# Editing a nanobody against a YCII-related protein

The target is a bacterial YCII-related domain-containing protein, possibly a single domain of it. The binder, a nanobody, sits against a largely helical site rich in charged side chains.

Target sequence: MYLVNIILKPQAAQAENAAEMFDRHRAWFADYFQKDRFLMLAPYLDQEHAGVIIARAKNRAELDNILAEDVYYPDLADYEVREFKAAMAADARPFQGQ

Starting nanobody: DVQLVESGGGLVQAGGSLRLSCAASGFTFEDYRMYWGRQAPGKGREWVSDITSITGRTYYASSVKGRFTISRDNAKNTLYLQMNNLKPEDTALYYCVKRQVLNGELEDVWGQGTQVTVSS

Numbering runs sequentially along each chain and follows no antibody scheme. Of the nanobody's three binding loops, CDR1 starts beside target Glu69, CDR2 around target Asp31 and Arg24, and CDR3 near target Asp64 and Tyr73. All structures and outcomes here are computed predictions, untested by experiment.

## Tyr32His/Tyr59Lys

Problem: What happens when Tyr32His/Tyr59Lys replaces tyrosines in CDR1 and CDR2?

Solution: The variant is predicted to diminish binding greatly and cannot be placed reliably. Binder Tyr32 only grazes the target, but Tyr59 hydrogen-bonds to target Asp23 and lies against Arg24 and Ala27. Lysine may be repelled by that arginine, though either edit could be responsible.

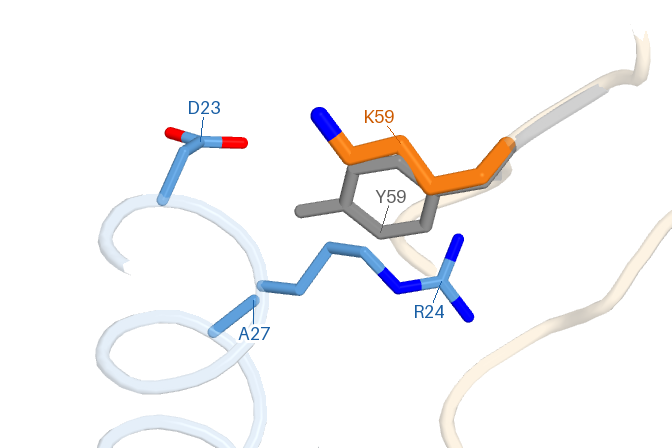
Tyr59Lys overlaid on the earlier pose, with the old side chain gray, the new one orange, and target Asp23, Arg24 and Ala27 blue. These views use one predicted model apiece and draw its polar contacts as dashes; only those that persist from model to model count as bonds in the text.

## Tyr32Ser/Val101Phe

Problem: Does Tyr32Ser/Val101Phe, removing a ring from CDR1 and adding one to CDR3, help?

Solution: It comes out far behind in the prediction, with no dependable pose. Binder Val101 rests against target Asp64 and Tyr73 and makes a backbone hydrogen bond with Asn65. Phenylalanine may be too large for that spot.

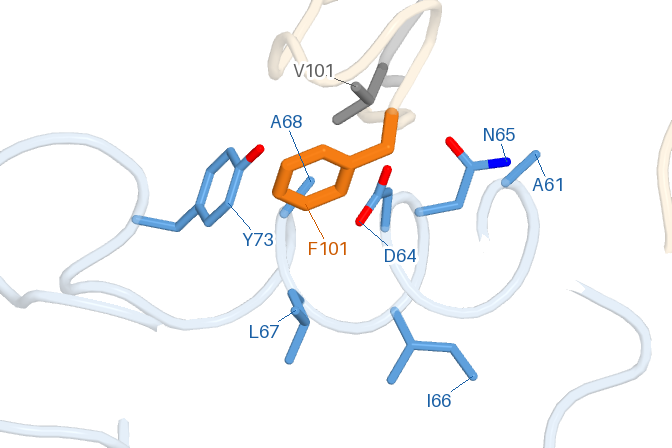
Val101Phe overlaid on the earlier pose, near target Asp64, Asn65 and Tyr73.

## Thr55Ser

Problem: How much does Thr55Ser, which deletes a methyl group in CDR2, matter?

Solution: The calculation strongly disfavors it, and the pose becomes uncertain. Binder Thr55 hydrogen-bonds to target Asp31 and touches both Asp31 and Gln34. Serine keeps the hydroxyl, so these contacts hardly explain so large a loss.

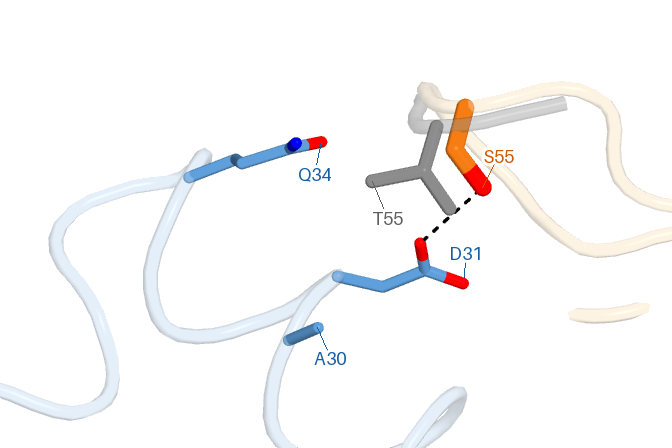
Thr55Ser beside target Ala30, Asp31 and Gln34.

## Ile54Phe

Problem: What does an aromatic ring in CDR2, from Ile54Phe, do?

Solution: Predicted binding is essentially unchanged, and the edit is not kept. Like isoleucine, phenylalanine lies against target Gln34 and Lys35 and makes a backbone hydrogen bond with Asp31. Binder Thr55 loses its contact with target Gln34.

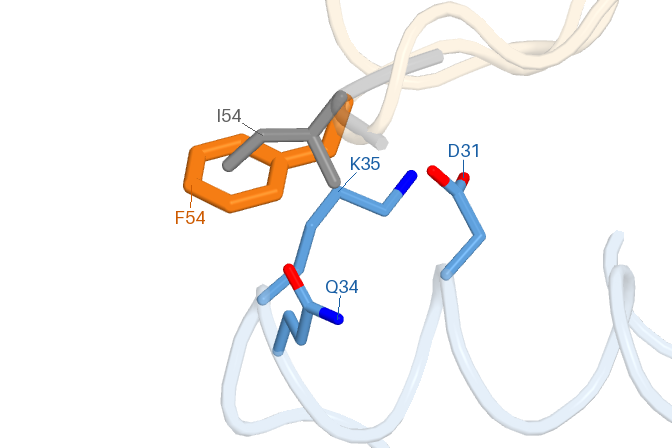
Ile54Phe beside target Asp31, Gln34 and Lys35.

## Tyr59Ala/Val101Leu

Problem: How does Tyr59Ala/Val101Leu, trimming CDR2 and enlarging CDR3, fare?

Solution: It is predicted to impair binding severely, leaving no trustworthy pose. Alanine cannot replace the tyrosine's hydrogen bond to target Asp23 or its cover of Arg24, and leucine may crowd target Asp64 and Tyr73. The effects cannot be separated.

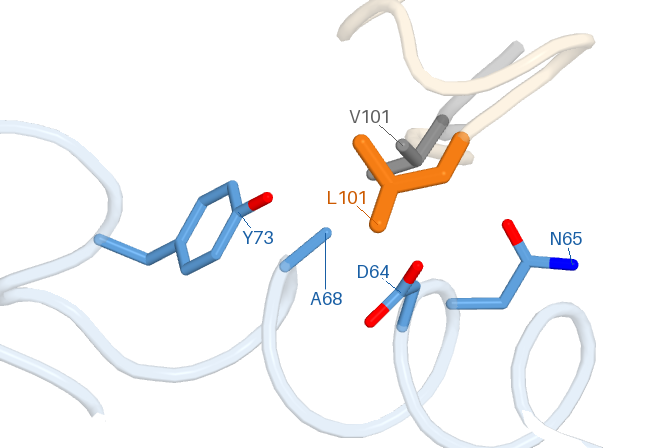
Val101Leu overlaid on the earlier pose, near target Asp64 and Tyr73.

## Ser53Tyr/Arg57Phe

Problem: Does CDR2 benefit from the rings of Ser53Tyr/Arg57Phe?

Solution: The variant falls far behind in the prediction, its placement unresolved. Binder Ser53 hydrogen-bonds to target Asp31, and binder Arg57 forms a salt bridge with target Asp23. These carboxylates probably suit a small hydroxyl and a positive charge better than bulky rings.

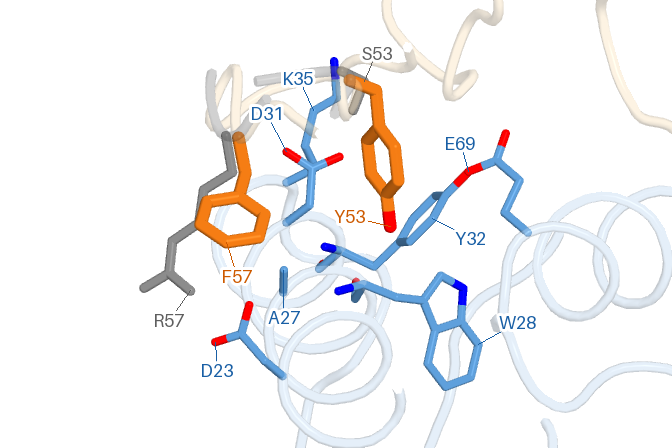
Ser53Tyr/Arg57Phe overlaid on the earlier pose, near target Asp23, Ala27 and Asp31.

## Tyr35Ile/Val101Gln

Problem: What follows from Tyr35Ile/Val101Gln, in CDR1 and CDR3?

Solution: The pair is heavily disfavored by the calculation, and no clear pose emerges. Binder Tyr35 only brushes target Glu69, though it may support the nanobody's own loops. Long, polar glutamine may fit poorly where valine meets target Tyr73.

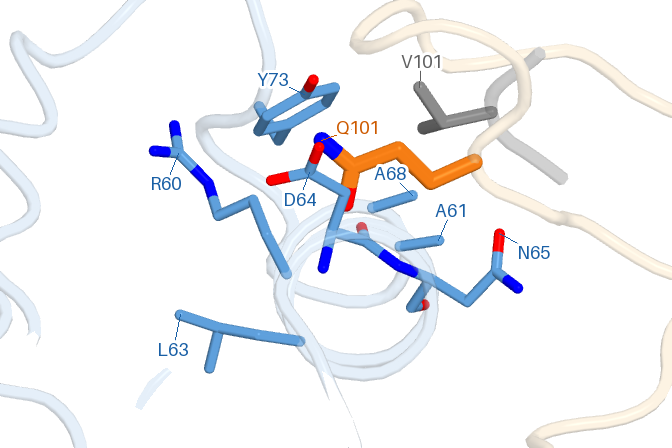
Val101Gln overlaid on the earlier pose, near target Asp64, Asn65 and Tyr73.

## Thr52Asn/Val101Ile

Problem: How do the modest enlargements of Thr52Asn/Val101Ile, in CDR2 and CDR3, turn out?

Solution: They are predicted to diminish binding sharply, without a reliable pose. Binder Thr52 sits against target Asp31, and binder Val101 against target Asp64 and Tyr73. One or both spots may have little spare room.

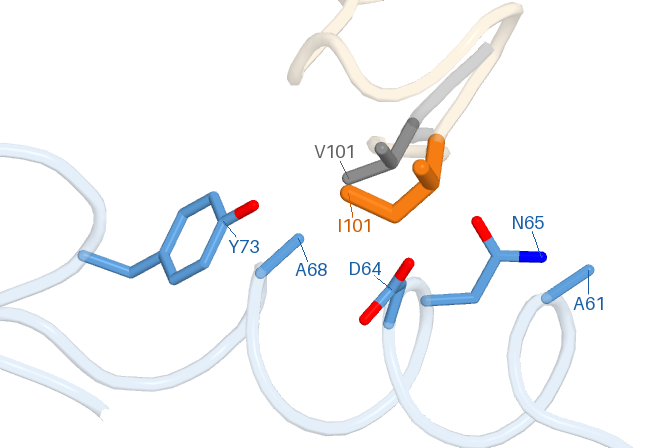
Val101Ile overlaid on the earlier pose, near target Asp64, Ala68 and Tyr73.

## Arg33Lys

Problem: Does Arg33Lys, exchanging one positive CDR1 residue for another, make a difference?

Solution: It is predicted to boost binding and becomes the best design so far. Both residues touch target Glu69, make a backbone hydrogen bond with it, and sit near the like charge of target Arg24. The unchanged contacts do not explain the gain, though lysine's smaller charged group may be easier to accommodate.

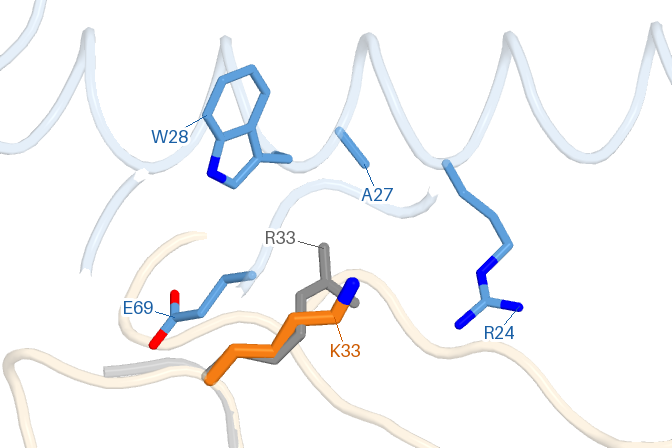
Arg33Lys beside target Arg24, Trp28 and Glu69.

## Ile54Leu/Arg99Tyr

Problem: With Lys33 carried forward, what does Ile54Leu/Arg99Tyr do in CDR2 and CDR3?

Solution: The prediction puts it far behind and settles on no pose. Binder Ile54 lies against target Gln34 and Lys35, while binder Arg99 now only skims target Ala68 and Tyr73. Since position 54 tolerates phenylalanine, suspicion leans toward the lost arginine, without proof.

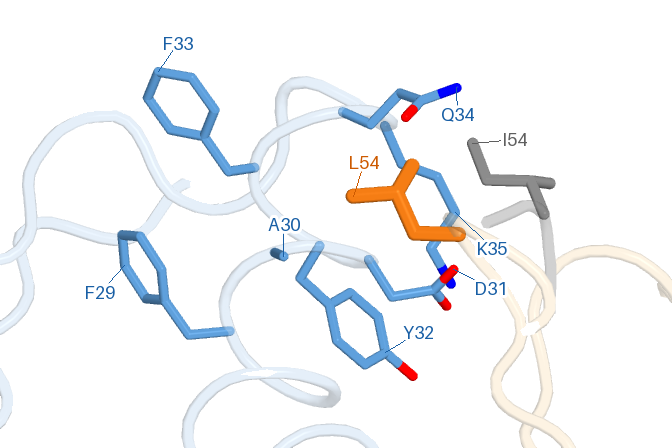
Ile54Leu overlaid on the earlier pose, near target Asp31, Gln34 and Lys35.

## Arg99Met/Val101Thr

Problem: How does CDR3 respond to Arg99Met/Val101Thr?

Solution: The edits are predicted to impair binding greatly, and the pose is unreliable. Methionine removes a positive charge near an acidic stretch of the target, while threonine makes the contact with target Tyr73 more polar. Either could be costly.

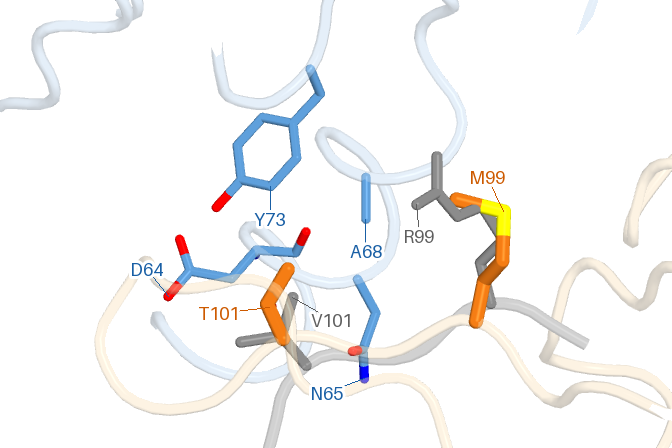
Arg99Met/Val101Thr beside target Asp64, Ala68 and Tyr73.

## Thr52Ser/Ile54Tyr

Problem: Is Thr52Ser/Ile54Tyr a useful trade within CDR2?

Solution: It comes out behind in the prediction. Tyrosine retains isoleucine's contacts with target Asp31, Gln34 and Lys35. However, binder Ser52 scarcely reaches target Asp31, and binder Thr55 no longer nestles against it, suggesting a looser fit around that aspartate.

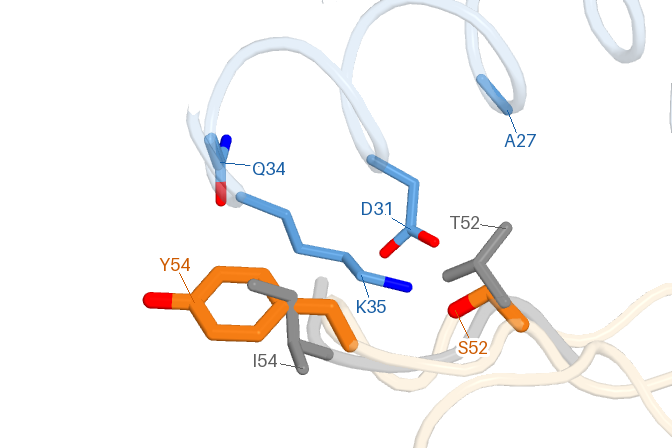
Thr52Ser/Ile54Tyr beside target Asp31, Gln34 and Lys35.

## Thr52Gly/Arg99Tyr

Problem: What comes of Thr52Gly/Arg99Tyr, in CDR2 and CDR3?

Solution: The calculation disfavors it strongly and yields no convincing pose. Glycine removes the side chain that meets target Asp31 and may loosen the loop. Arg99Tyr again accompanies a large loss, but is not isolated.

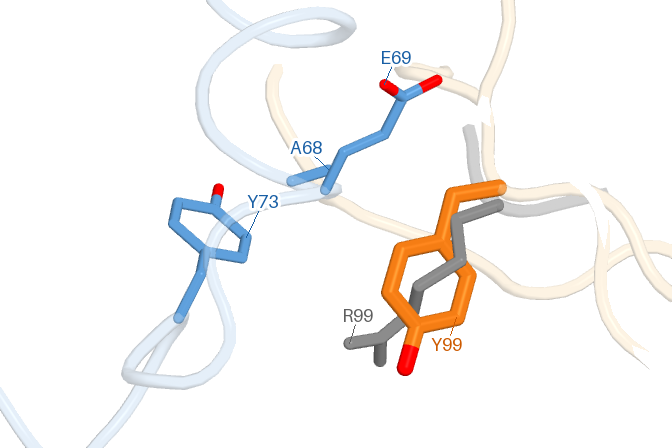
Arg99Tyr overlaid on the earlier pose, near target Ala68, Glu69 and Tyr73.

## Thr55Leu

Problem: What if Thr55Leu makes this CDR2 position hydrophobic?

Solution: The variant comes out about level in the prediction and is not kept. Leucine gives up the side-chain hydrogen bond to target Asp31, keeps the backbone one, and adds contact with target Ala30 and Gln34. The broader contact may offset the lost bond.

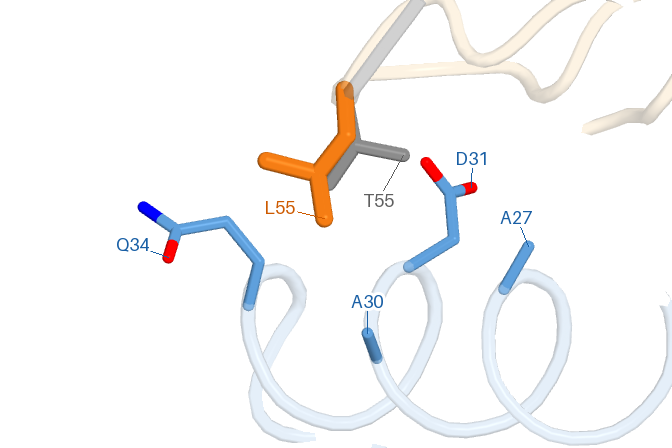
Thr55Leu beside target Ala30, Asp31 and Gln34.

## Ile54Val/Thr55Ser

Problem: Does shortening neighboring CDR2 residues with Ile54Val/Thr55Ser help?

Solution: It is predicted to diminish binding. Valine preserves isoleucine's contacts, and serine keeps the hydrogen bonds to target Asp31 but loses threonine's close fit against it. That lost packing may contribute.

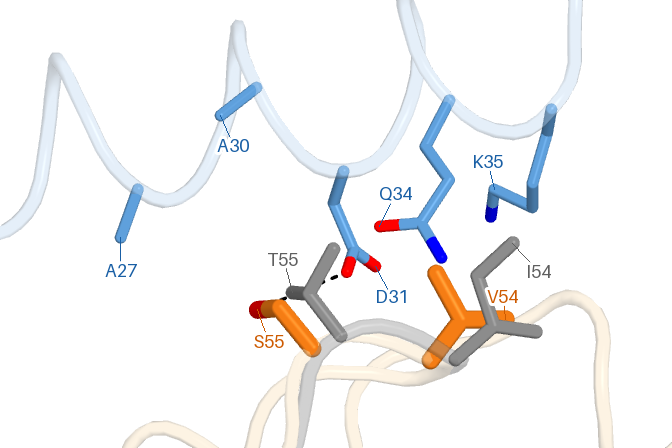
Ile54Val/Thr55Ser beside target Asp31, Gln34 and Lys35.

## Lys33Leu/Gln100Tyr

Problem: How does Lys33Leu/Gln100Tyr, removing a CDR1 charge and adding a CDR3 ring, fare?

Solution: It comes out ahead in the prediction and becomes the best design so far. Leucine keeps the contacts with target Glu69 without placing a positive charge near target Arg24, and binder Ser53 gains a backbone hydrogen bond with that glutamate. Binder Gln100 grazes target Asn65, whereas Tyr100 has no consistent contact. Relief of repulsion is a plausible cause, although neither edit is tested alone.

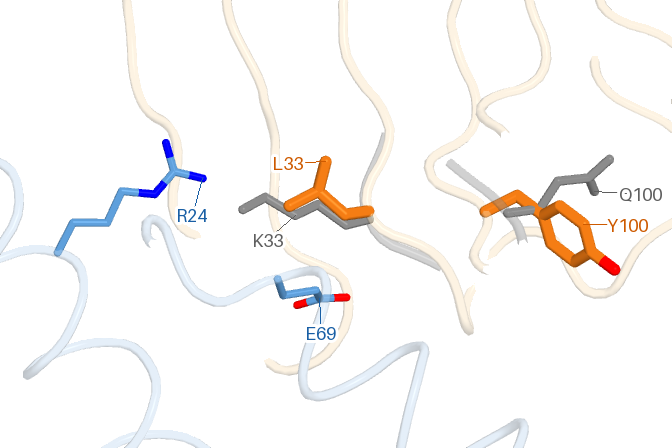
Lys33Leu/Gln100Tyr near target Arg24 and Glu69, with the old binder overlaid on the new pose.

## Thr55Ser/Val101Ala

Problem: With Leu33 and Tyr100 in place, what does trimming CDR2 and CDR3 by Thr55Ser/Val101Ala do?

Solution: It is predicted to improve binding and becomes the best design so far. Serine, like threonine, touches and hydrogen-bonds to target Asp31. Alanine still meets target Asp64 and Tyr73 and restores a backbone hydrogen bond with Asn65 that the preceding design lacks. Binder Tyr100 now also rests against that asparagine.

Alanine may let CDR3 settle closer. Thr55Ser appears in earlier losses, so either its effect depends on the surrounding sequence or its partner edit outweighs it.

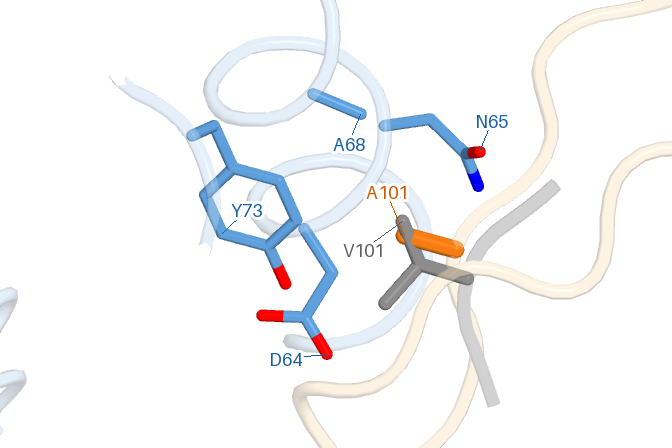
Val101Ala beside target Asp64, Asn65 and Tyr73.

## Tyr59Asp/Arg99Ser

Problem: What happens when Tyr59Asp/Arg99Ser makes CDR2 and CDR3 more negative?

Solution: The variant is strongly disfavored by the calculation and has no secure pose. Binder Tyr59 lies against target Arg24, while binder Arg99 touches target Ala68 and hydrogen-bonds to its backbone. Aspartate could in principle pair with the target's arginine, but both replacements may be too short to keep these contacts.

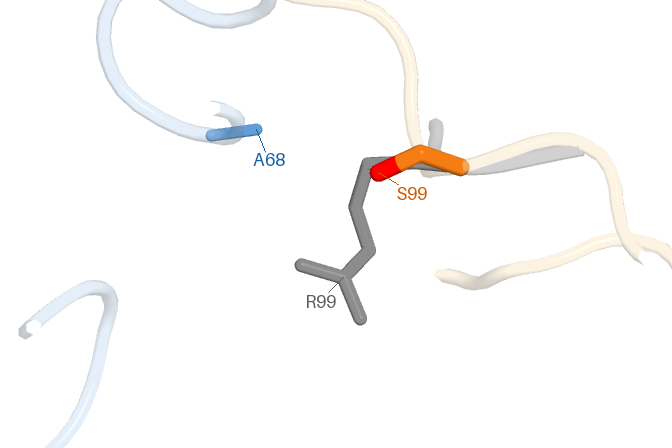
Arg99Ser overlaid on the earlier pose, near target Ala68.

## The final design and what the target wants

The overall best carries Arg33Leu/Thr55Ser/Gln100Tyr/Val101Ala. It comes out far ahead of the start in the prediction, with a confidently modelled interface.

Final sequence: DVQLVESGGGLVQAGGSLRLSCAASGFTFEDYLMYWGRQAPGKGREWVSDITSISGRTYYASSVKGRFTISRDNAKNTLYLQMNNLKPEDTALYYCVKRYALNGELEDVWGQGTQVTVSS

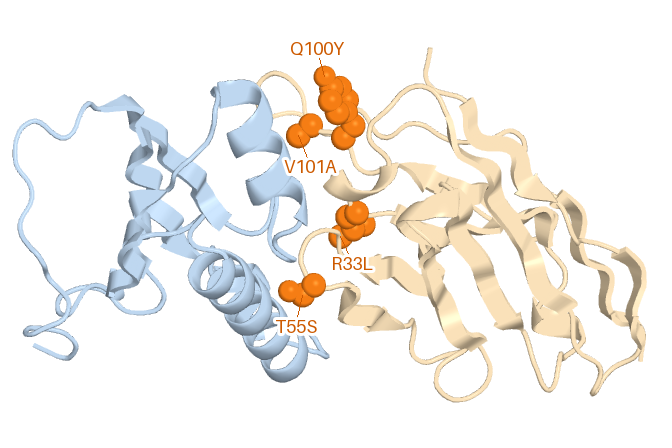
The final complex, with the target pale blue, the binder pale orange, and side chains that differ from the start as orange spheres.

In CDR2, the predictions favor polar partners for the target's charges. Binder Asp50 forms a salt bridge with target Arg24, binder Ser55 and Arg57 engage target Asp31, and binder Ser53 hydrogen-bonds to target Tyr32 and Glu69. Binder Tyr59 covers target Arg24, and binder Ile54 lies against target Tyr32 and Lys35. Phenylalanine at binder position 54 and leucine at 55 are tolerated without gain.

In CDR1, they favor a design with uncharged leucine at 33, touching target Glu69 without repelling Arg24. In CDR3, they favor a small residue at 101 against target Asp64 and Tyr73, with arginine at 99 reaching the backbone of target Ala68. Binder Tyr32 and Tyr100 add contact with target Asn65, as binder Leu106 does with target Tyr73 and Pro74.

The predictions disfavor variants that make binder position 101 larger or polar, put rings at 53 and 57, or replace Thr52, Tyr59 or Arg99. These cautions all come from paired edits, so the blame on any single position remains an inference.